The target was an acyl-CoA thioesterase from Actinomycetes: MSGNAVFTTEIGVRWSDQDLNGHVNNAHAITLMEEARVRATLAWTGTSPTPQTPHVVRTINADYDRELSYAPVTARVWVSRLGRTSYTVTHELYQDGERCVHGDAVIVNLDPETRRPAPLTDDERALLVGEDAG

The starting design was an 84-residue minibinder: SSYYERMKRGQEVLRQLEKAVEEAFRKGEDKEVLIRKLKEILKQVDFSENSKRYIRVHIKIIRKDYQQENALRFLNAVKQFLKQ

Here is the predicted structure of the unmutated complex.
């Protein structure tokens, strides 16, 4: 898949993101993936979601390979599947060169009036994967 | 030296791109003139191959559909790539 164009970003962890055991809470790890995905989308498409361009997360999953600590997180984000009305964003969160969390979000494009799944435009498809749509 | 200098270079490049876009749409400049200016300004930074892929797609969209919105989306994308 041409979606191997990986977006990389560094996200700070706040002290308050830790649980009592000194680990970043699993729910906060989801918000780190969301932040990385938002930054990647802005980099790819030049825009953020608005009511006029509604996208919804249908599914999100996470596999917690290692604990995240109070340290910066390096996120790697890419589009791993591009469908007609949806696409999958894969996230990896690293600390100290080790993958700590990885997961997928399935994003569905909606028609703003009907709120039903609608085809991605050719331009959006091209921007999501960095390929000429022809 | 490289981090600070790269950030300063990126900020200046972004400023030049923003100015070119603003002037082009204010003056009704031809799309090919704007695109040439954008490409020349972009040469001041050595973007990664991934960034170049996305930048090329944005420029093709600007050429295909010459609207200020698409140029602003281009500016937003470049701003993010310059932070890397």
């Amino acid at each position: 898949m041409s979606g191997n164009a990986v977006f990389t970003t560094e996200i700070g962890v706040r002290w308050s993101d830790q649980d009592l055991n000194g680990h970043v809470n699993n729910a906060h790890a989801i918000t780190l993936m969301e932040e990385a995905r938002v930054r990647a989308t802005l980099a790819w498409t030049g825009t953020s979601p608005t009511p006029q361009t509604p996208h919804v997360v249908r599914t999100i999953n996470a596999d917690y390979d290692r604990e995240l600590s109070y340290a910066p997180v390096t996120a790697r984000v890419w589009v791993s599947r591009l469908g007609r009305t949806s696409y999958t964003v894969t996230h990896e969160l690293y600390q100290d060169g080790e993958r700590c969390v990885h997961g997928d979000a399935v994003i569905v494009n909606l028609d703003p009036e009907t709120r039903r799944p609608a085809p991605l435009t050719d331009d959006e498809r091209a921007l999501l994967v960095g390929e000429d749509a022809g | 030296s490289s981090y600070y200098e790269r950030m300063k270079r990126g900020q200046e490049v972004l400023r030049q791109l923003e100015k070119a876009v603003e002037e082009a749409f204010r003056k009704g400049e031809d799309k090919e003139v704007l695109i040439r200016k954008l490409k020349e300004i972009l040469k001041q930074v050595d973007f990664s191959e991934n960034s170049k892929r996305y930048i090329r797609v944005h420029i093709k969209i600007i050429r295909k559909d010459y609207q200020q919105e698409n140029a602003l989306r281009f500016l937003n994308a470049v701003k993010q790539f310059l932070k890397q």

The site brought together the target's N-terminal segment (G3 to T8), a helix and its following loop (R39 to T47), and a C-terminal helix with an acidic tail (D123 to A133). The binder's third helix lay mainly along the C-terminal region, while its fourth covered target residues L42 to T47. All structures and outcomes here came from prediction, and real binding may differ. Every mutation was made in the binder, on the best design so far, called the current lead.

## Trial 1: Y54R and Q84M

With Y54R and Q84M, predicted binding was weaker. Y54, in the third helix, had nestled among target A5, W44, L127, V129 and G130 and hydrogen-bonded to W44. Arginine made backbone hydrogen bonds but covered less of this largely nonpolar patch. At the binder's C-terminus, methionine lost the bond from Q84 to the backbone of target T8 and only grazed F7. Either loss could have mattered.

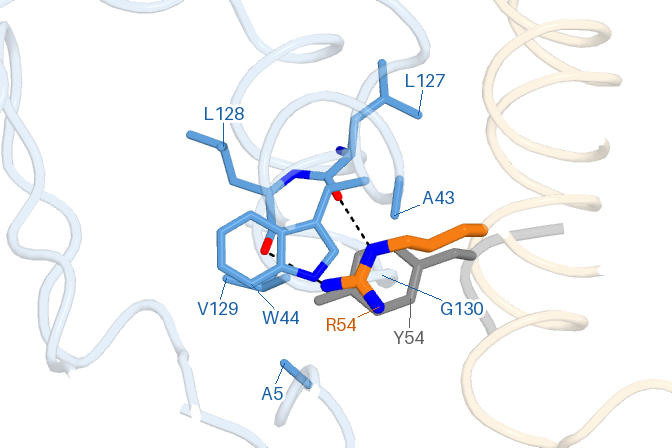
Y54R near target A5, W44, L127 and G130, with the old side chain in gray, the new one in orange and target residues in blue. Dashes in these pictures mark polar contacts in a single prediction; the text goes by what most predictions agree on, which may be fewer bonds.

## Trial 2: N50D and Y54D

The pair N50D and Y54D came out far behind in the prediction, and the binder could not be placed reliably. N50, in the third helix, had hydrogen-bonded to the backbone of target V6. Adding negative charges beside a nonpolar patch and near an acidic tail was plausibly costly, as was losing the tyrosine's packing.

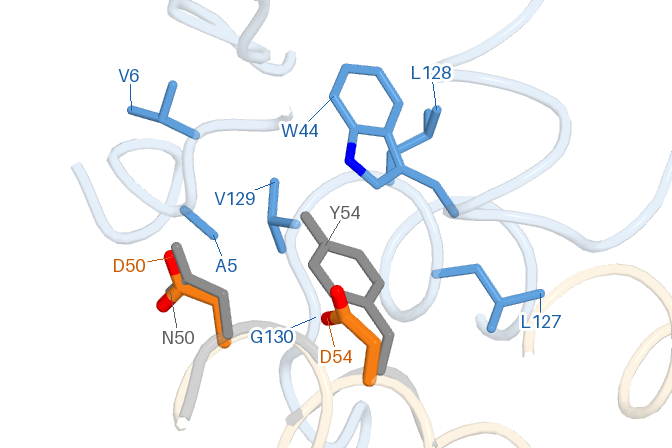
N50D and Y54D, overlaid on the earlier design's pose, near target A5, V6, W44 and L127.

## Trial 3: R73F

R73F was disfavored by the calculation. In the fourth helix, R73 had rested on target G46 and T47 and hydrogen-bonded to the backbone of T45. Phenylalanine kept the packing but had no polar group to offer, which suggested that the hydrogen bond was useful.

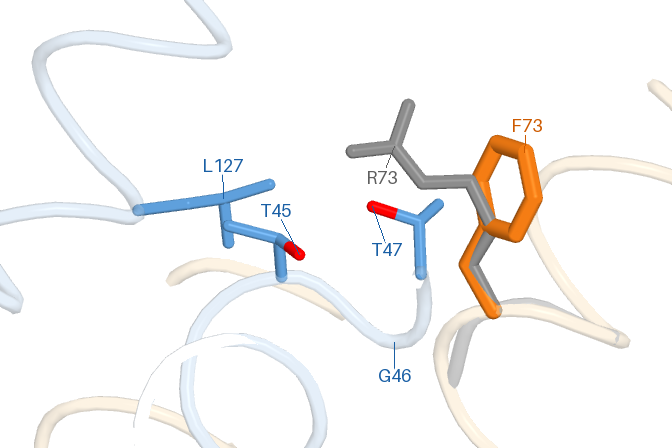
R73F beside target T45, G46 and T47.

## Trial 4: R53S and A77L

The design carrying R53S and A77L was predicted to bind much worse, with no dependable docking geometry. R53, in the third helix, had bonded to the backbone of target V129 and G130, probably beyond a serine's reach. A77, in the fourth, had lightly brushed target L42, A43 and G46, where leucine may have lacked room. The two effects could not be separated.

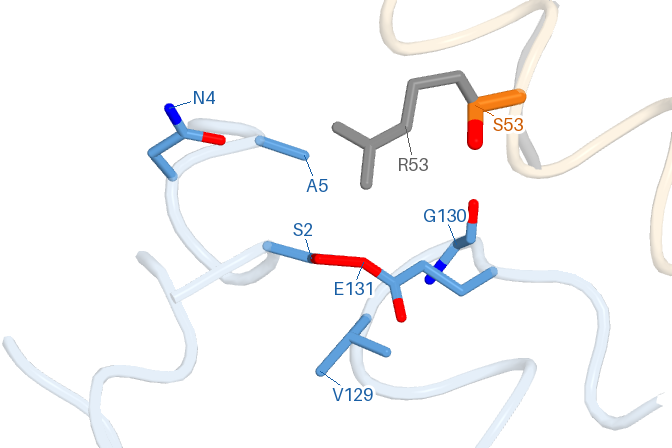
R53S, overlaid on the earlier design's pose, near target V129, G130 and E131.

## Trial 5: V57P

V57P made predicted binding much stronger and became the current lead. Like valine, proline sat against target A126, L127 and G130, though it no longer touched E131. Nearby, binder R53 gained a backbone-to-backbone hydrogen bond with target E131, and binder E49 bonded to the backbone of A133, at the price of approaching the like-charged D132. Binder Y54 lost its bond to W44 and its contact with L127, and R53 its bond to G130.

Proline usually strains a helix, but here its compact ring and constrained backbone may have let the target's tail settle better against the binder.

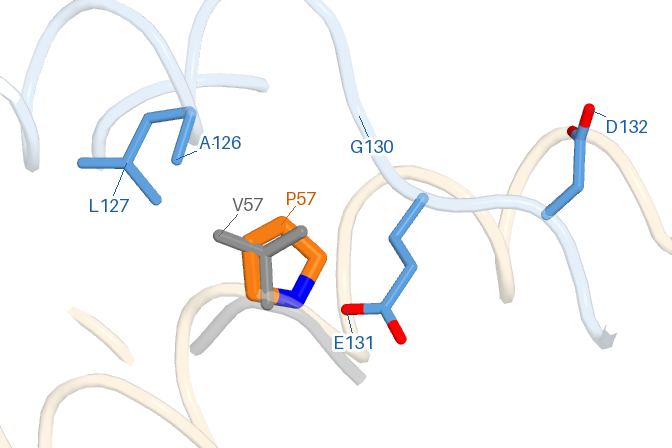
V57P against target A126, L127 and G130, with E131 and D132 nearby.

## Trial 6: E49D and R73L

Together, E49D and R73L were strongly disfavored, and no reliable complex emerged. Aspartate kept the negative charge of E49, in the third helix, but shortened its reach toward target A133. Leucine could not replace the hydrogen bond from R73 to target T45. The latter echoed R73F, although either mutation might have been responsible.

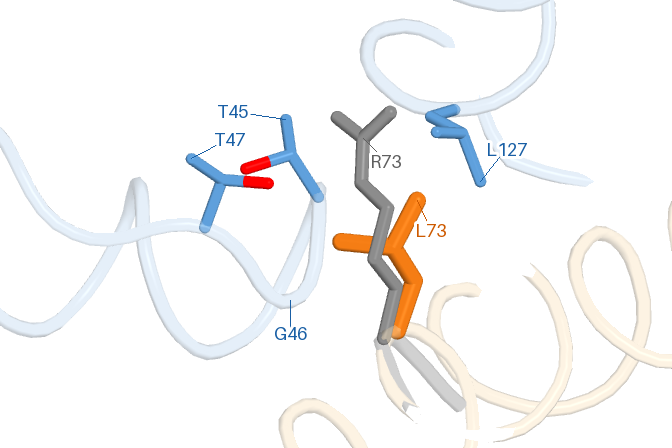
R73L, overlaid on the earlier design's pose, near target T45, G46 and T47.

## Trial 7: R53A

R53A came out behind in the prediction. In the current lead, R53 touched target A5, G130 and E131, bonded to the backbone of V129 and formed a salt bridge with D132. Alanine retained only the backbone-to-backbone bond with E131, and binder E49 lost its hold on A133. The arginine side chain thus appeared to help secure the tail.

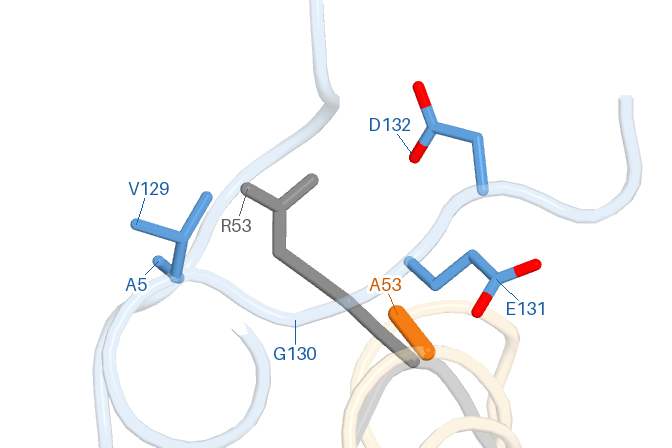
R53A near target A5 and V129 to D132.

## Trial 8: R53W

Predicted binding was far weaker with R53W. Tryptophan preserved the hydrogen bonds to target V129 and E131 and also packed against N4 and D132, but the salt bridge disappeared, as did the bond from binder E49 to A133. Extra surface evidently did not replace charge. Since alanine had lost the same charge at smaller cost, the rigid ring may also have fitted poorly.

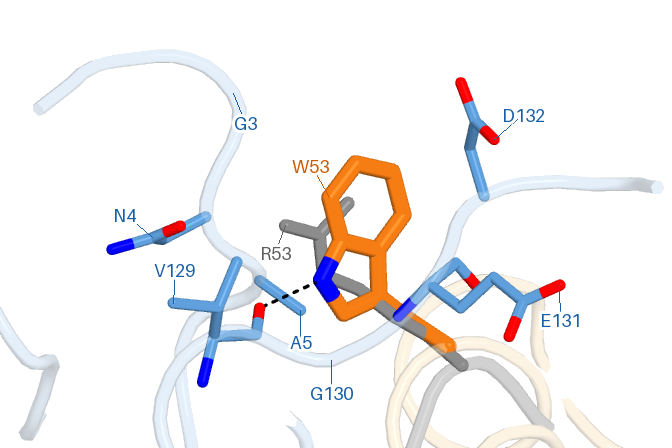
R53W among target N4, A5 and V129 to D132.

## Trial 9: R56H

R56H fell well behind the current lead in the prediction. From the third helix, R56 had stretched along target E131, D132 and A133 and bonded to the backbone of E131. Histidine made only glancing contact with E131, while binder P57 slipped off A126 and binder E49 off A133. The ring seemed unable to lie along the tail as arginine had.

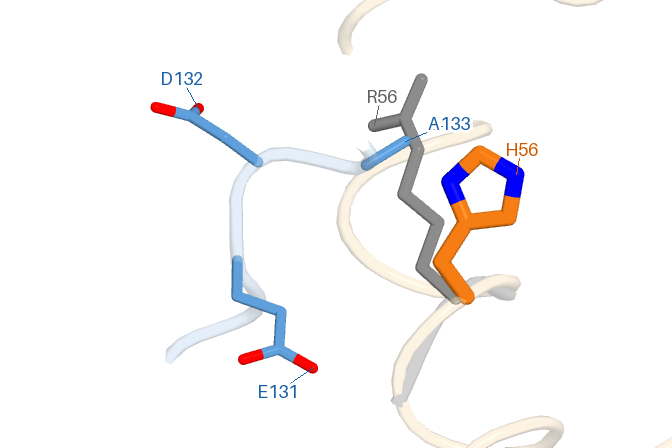
R56H beside target E131, D132 and A133.

## Trial 10: Y54W and Q84Y

The calculation disfavored Y54W with Q84Y. Tryptophan kept contact with target A5 and W44 and reached F7, but gave up G130 and the tyrosine's bond to the backbone of A5. Y84 left target F7 and only skimmed T9 and R39. Binder P57 also lost G130, so the larger rings may have shifted the interface rather than filled it.

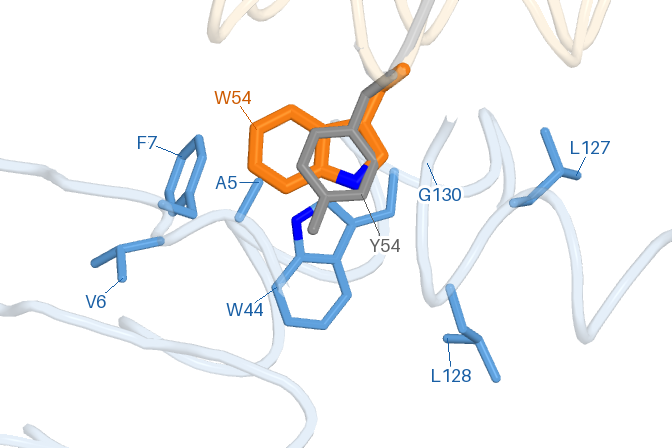
Y54W near target A5, F7, W44 and G130.

## Trial 11: P57L

P57L was predicted to bind far worse. Leucine touched the same target residues as proline, and E131 and D132 as well, but the hydrogen bonds from binder N50 to V6 and from binder E49 to A133 were lost. With both valine and leucine trailing proline, shape or backbone geometry seemed to matter more here than the extent of contact.

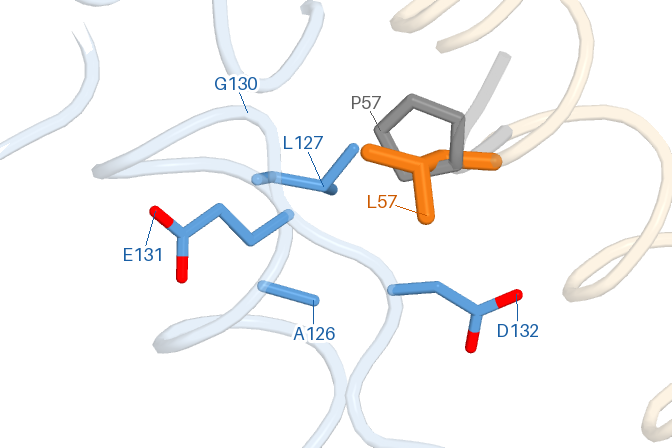
P57L against target A126, L127 and G130 to D132.

## Trial 12: Q80P

With Q80P, predicted binding weakened sharply. Q80, in the fourth helix, had lain across target L42 and A43, whereas proline reached only A43. That modest loss hardly accounted for the result. Proline lacks the backbone NH that sustains a helix, so it may have distorted this one.

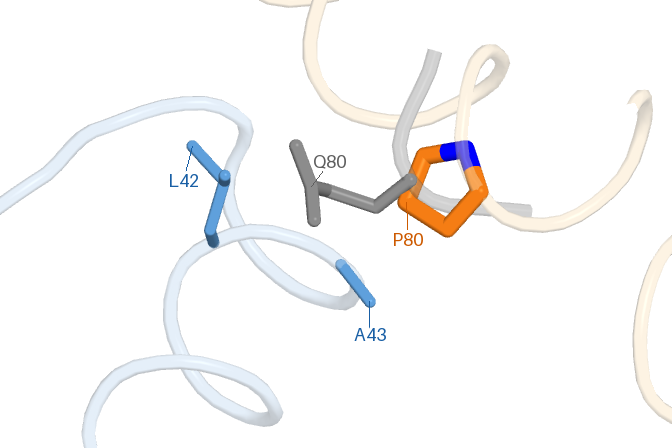
Q80P beside target L42 and A43.

## Trial 13: E49L and Y54L

E49L and Y54L together came out behind in the prediction. L49 removed the like-charge pairing with target D132, but also the hydrogen bond to A133. L54 still packed on target A5 and W44 but lost G130 and the bond to A5. Binder N50 and R53 lost their bonds to target V6 and V129, respectively, and a new bond from R53 to E131 apparently did not compensate.

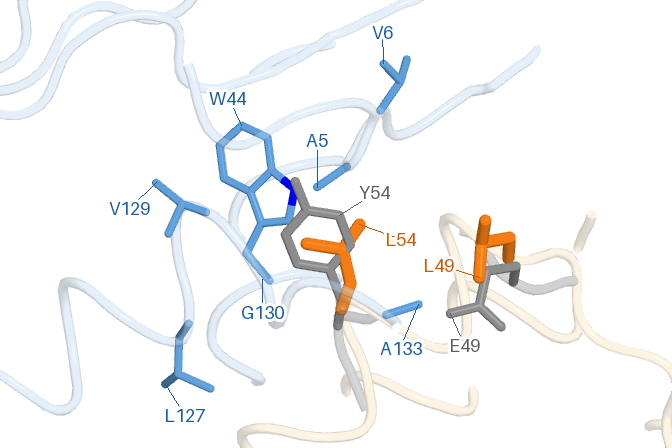
E49L and Y54L near target A5, W44, G130 and A133.

## Trial 14: Y54T and F81L

Y54T with F81L was favored by the calculation, and both mutations entered the current lead. Threonine touched only target W44, while L81, in the fourth helix, packed on A43 as phenylalanine had. Binder N50 gained packing on target V6 and binder R53 a bond to the backbone of G3, though binder E49 released A133. Smaller side chains may have let the target's N-terminal segment approach more closely, but neither mutation was tested alone.

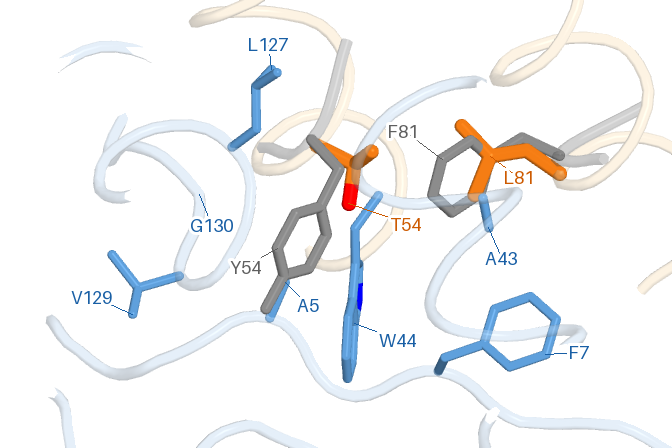
Y54T and F81L near target A5, F7, A43 and W44.

## Trial 15: K60W and K64Y

The combination of K60W and K64Y was predicted to bind much worse, leaving the binder's position uncertain. These lysines of the third helix had formed salt bridges, K60 with target E131 and K64 with target D123. Neutral aromatic rings could form neither and probably suited this acidic surface poorly.

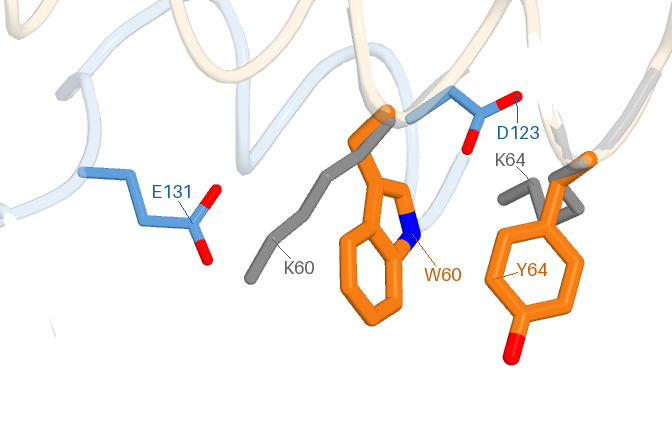
K60W and K64Y, overlaid on the earlier design's pose, near target D123 and E131.

## Trial 16: N70K

N70K left predicted binding essentially unchanged and was not kept. Neither residue at this fourth-helix position made persistent contact with the target, so the added charge had no evident partner.

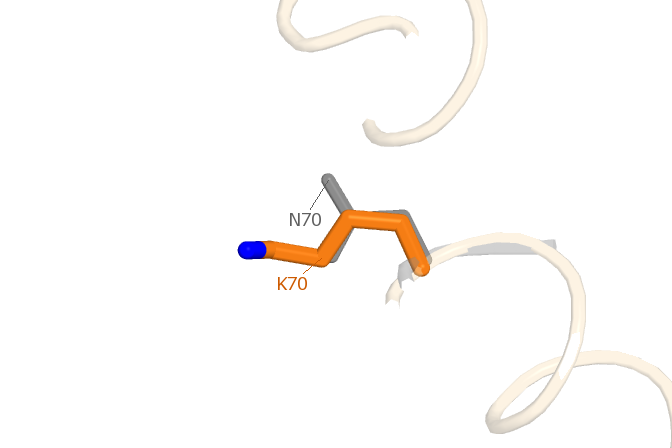
N70K, with no target residue close enough to be drawn.

## Trial 17: R56V

R56V came out about level in the prediction, and the current lead stood. Valine lost the bond to target E131 and the contact with D132 but still packed on E131 and A133, while binder R53 gained a bond to the backbone of G130. Position 56 therefore did not seem to need a charge. Histidine's poor result, on an earlier lead, more likely reflected its fit.

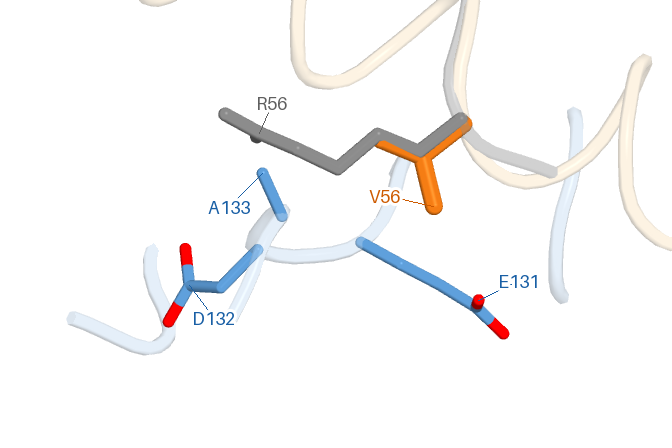
R56V beside target E131, D132 and A133.

## Trial 18: R73V

The calculation strongly disfavored R73V and found no convincing binding arrangement. Valine could not hydrogen-bond to the backbone of target T45 through its side chain, and was probably too short to cover G46 and T47. Phenylalanine had kept that packing, which may explain its milder penalty.

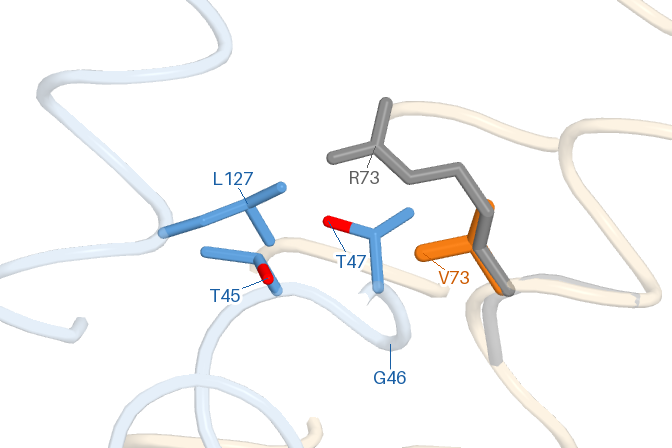
R73V, overlaid on the earlier design's pose, near target T45, G46 and T47.

## Trial 19: K60Y

Predicted binding was weaker with K60Y. Tyrosine exchanged the salt bridge to target E131 for contact with A133. Binder R53 also lost its salt bridge to D132, and binder R56 its bond to E131, suggesting that the lysine had helped position the tail for its neighbors.

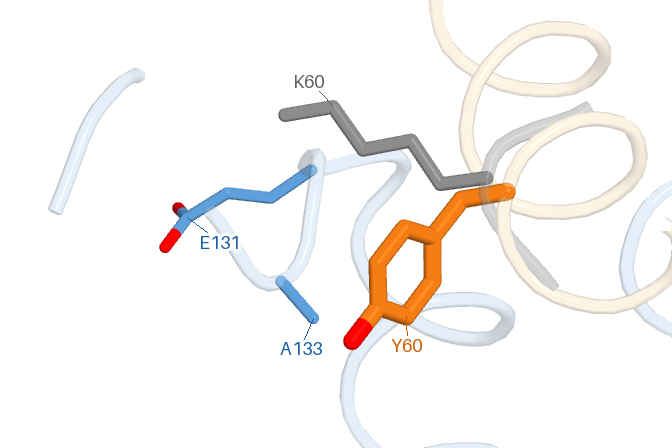
K60Y near target E131 and A133.

## What the target favored

The best design carried Y54T, V57P and F81L, and was predicted to bind far better than the start, with a confidently modelled interface.

Its sequence was: SSYYERMKRGQEVLRQLEKAVEEAFRKGEDKEVLIRKLKEILKQVDFSENSKRTIRPHIKIIRKDYQQENALRFLNAVKQLLKQ

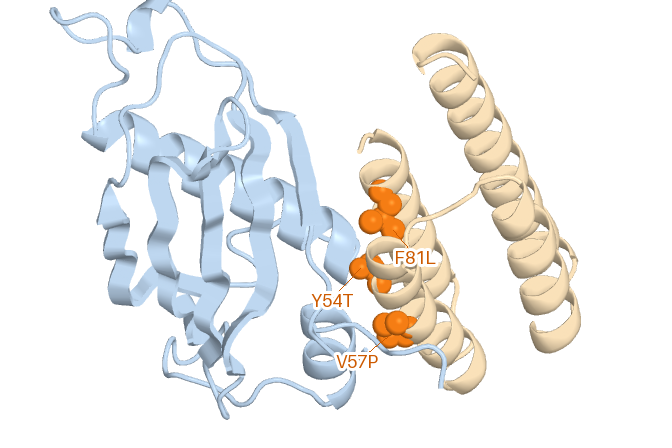
The whole final complex, with the target in pale blue, the binder in pale orange and the side chains that differ from the start as orange spheres.

The predictions favored positive side chains facing the target's acidic C-terminal region: binder R53 with D132, K60 with E131 and, less directly tested, K64 with D123. They strongly favored proline at binder position 57, against target A126, L127 and G130. At position 73 they preferred arginine, long enough to cover target G46 and T47 and able to bond to the backbone of T45.

Binder T54 against target W44 and L81 against A43 were favored as a pair, while position 56 accepted arginine or valine. Binder N50, H58, N76 and Q84 supplied further hydrogen bonds to the target's backbone, and I61 packed against L127, but none of these was tested alone.

The predictions argued against aromatic rings at binder positions 53, 56 and 60, nonpolar replacements at 73, leucine at 57, proline at 80, and paired aspartates at 50 and 54. Larger side chains that touched more of the target fared worse than those matching its charge and local shape.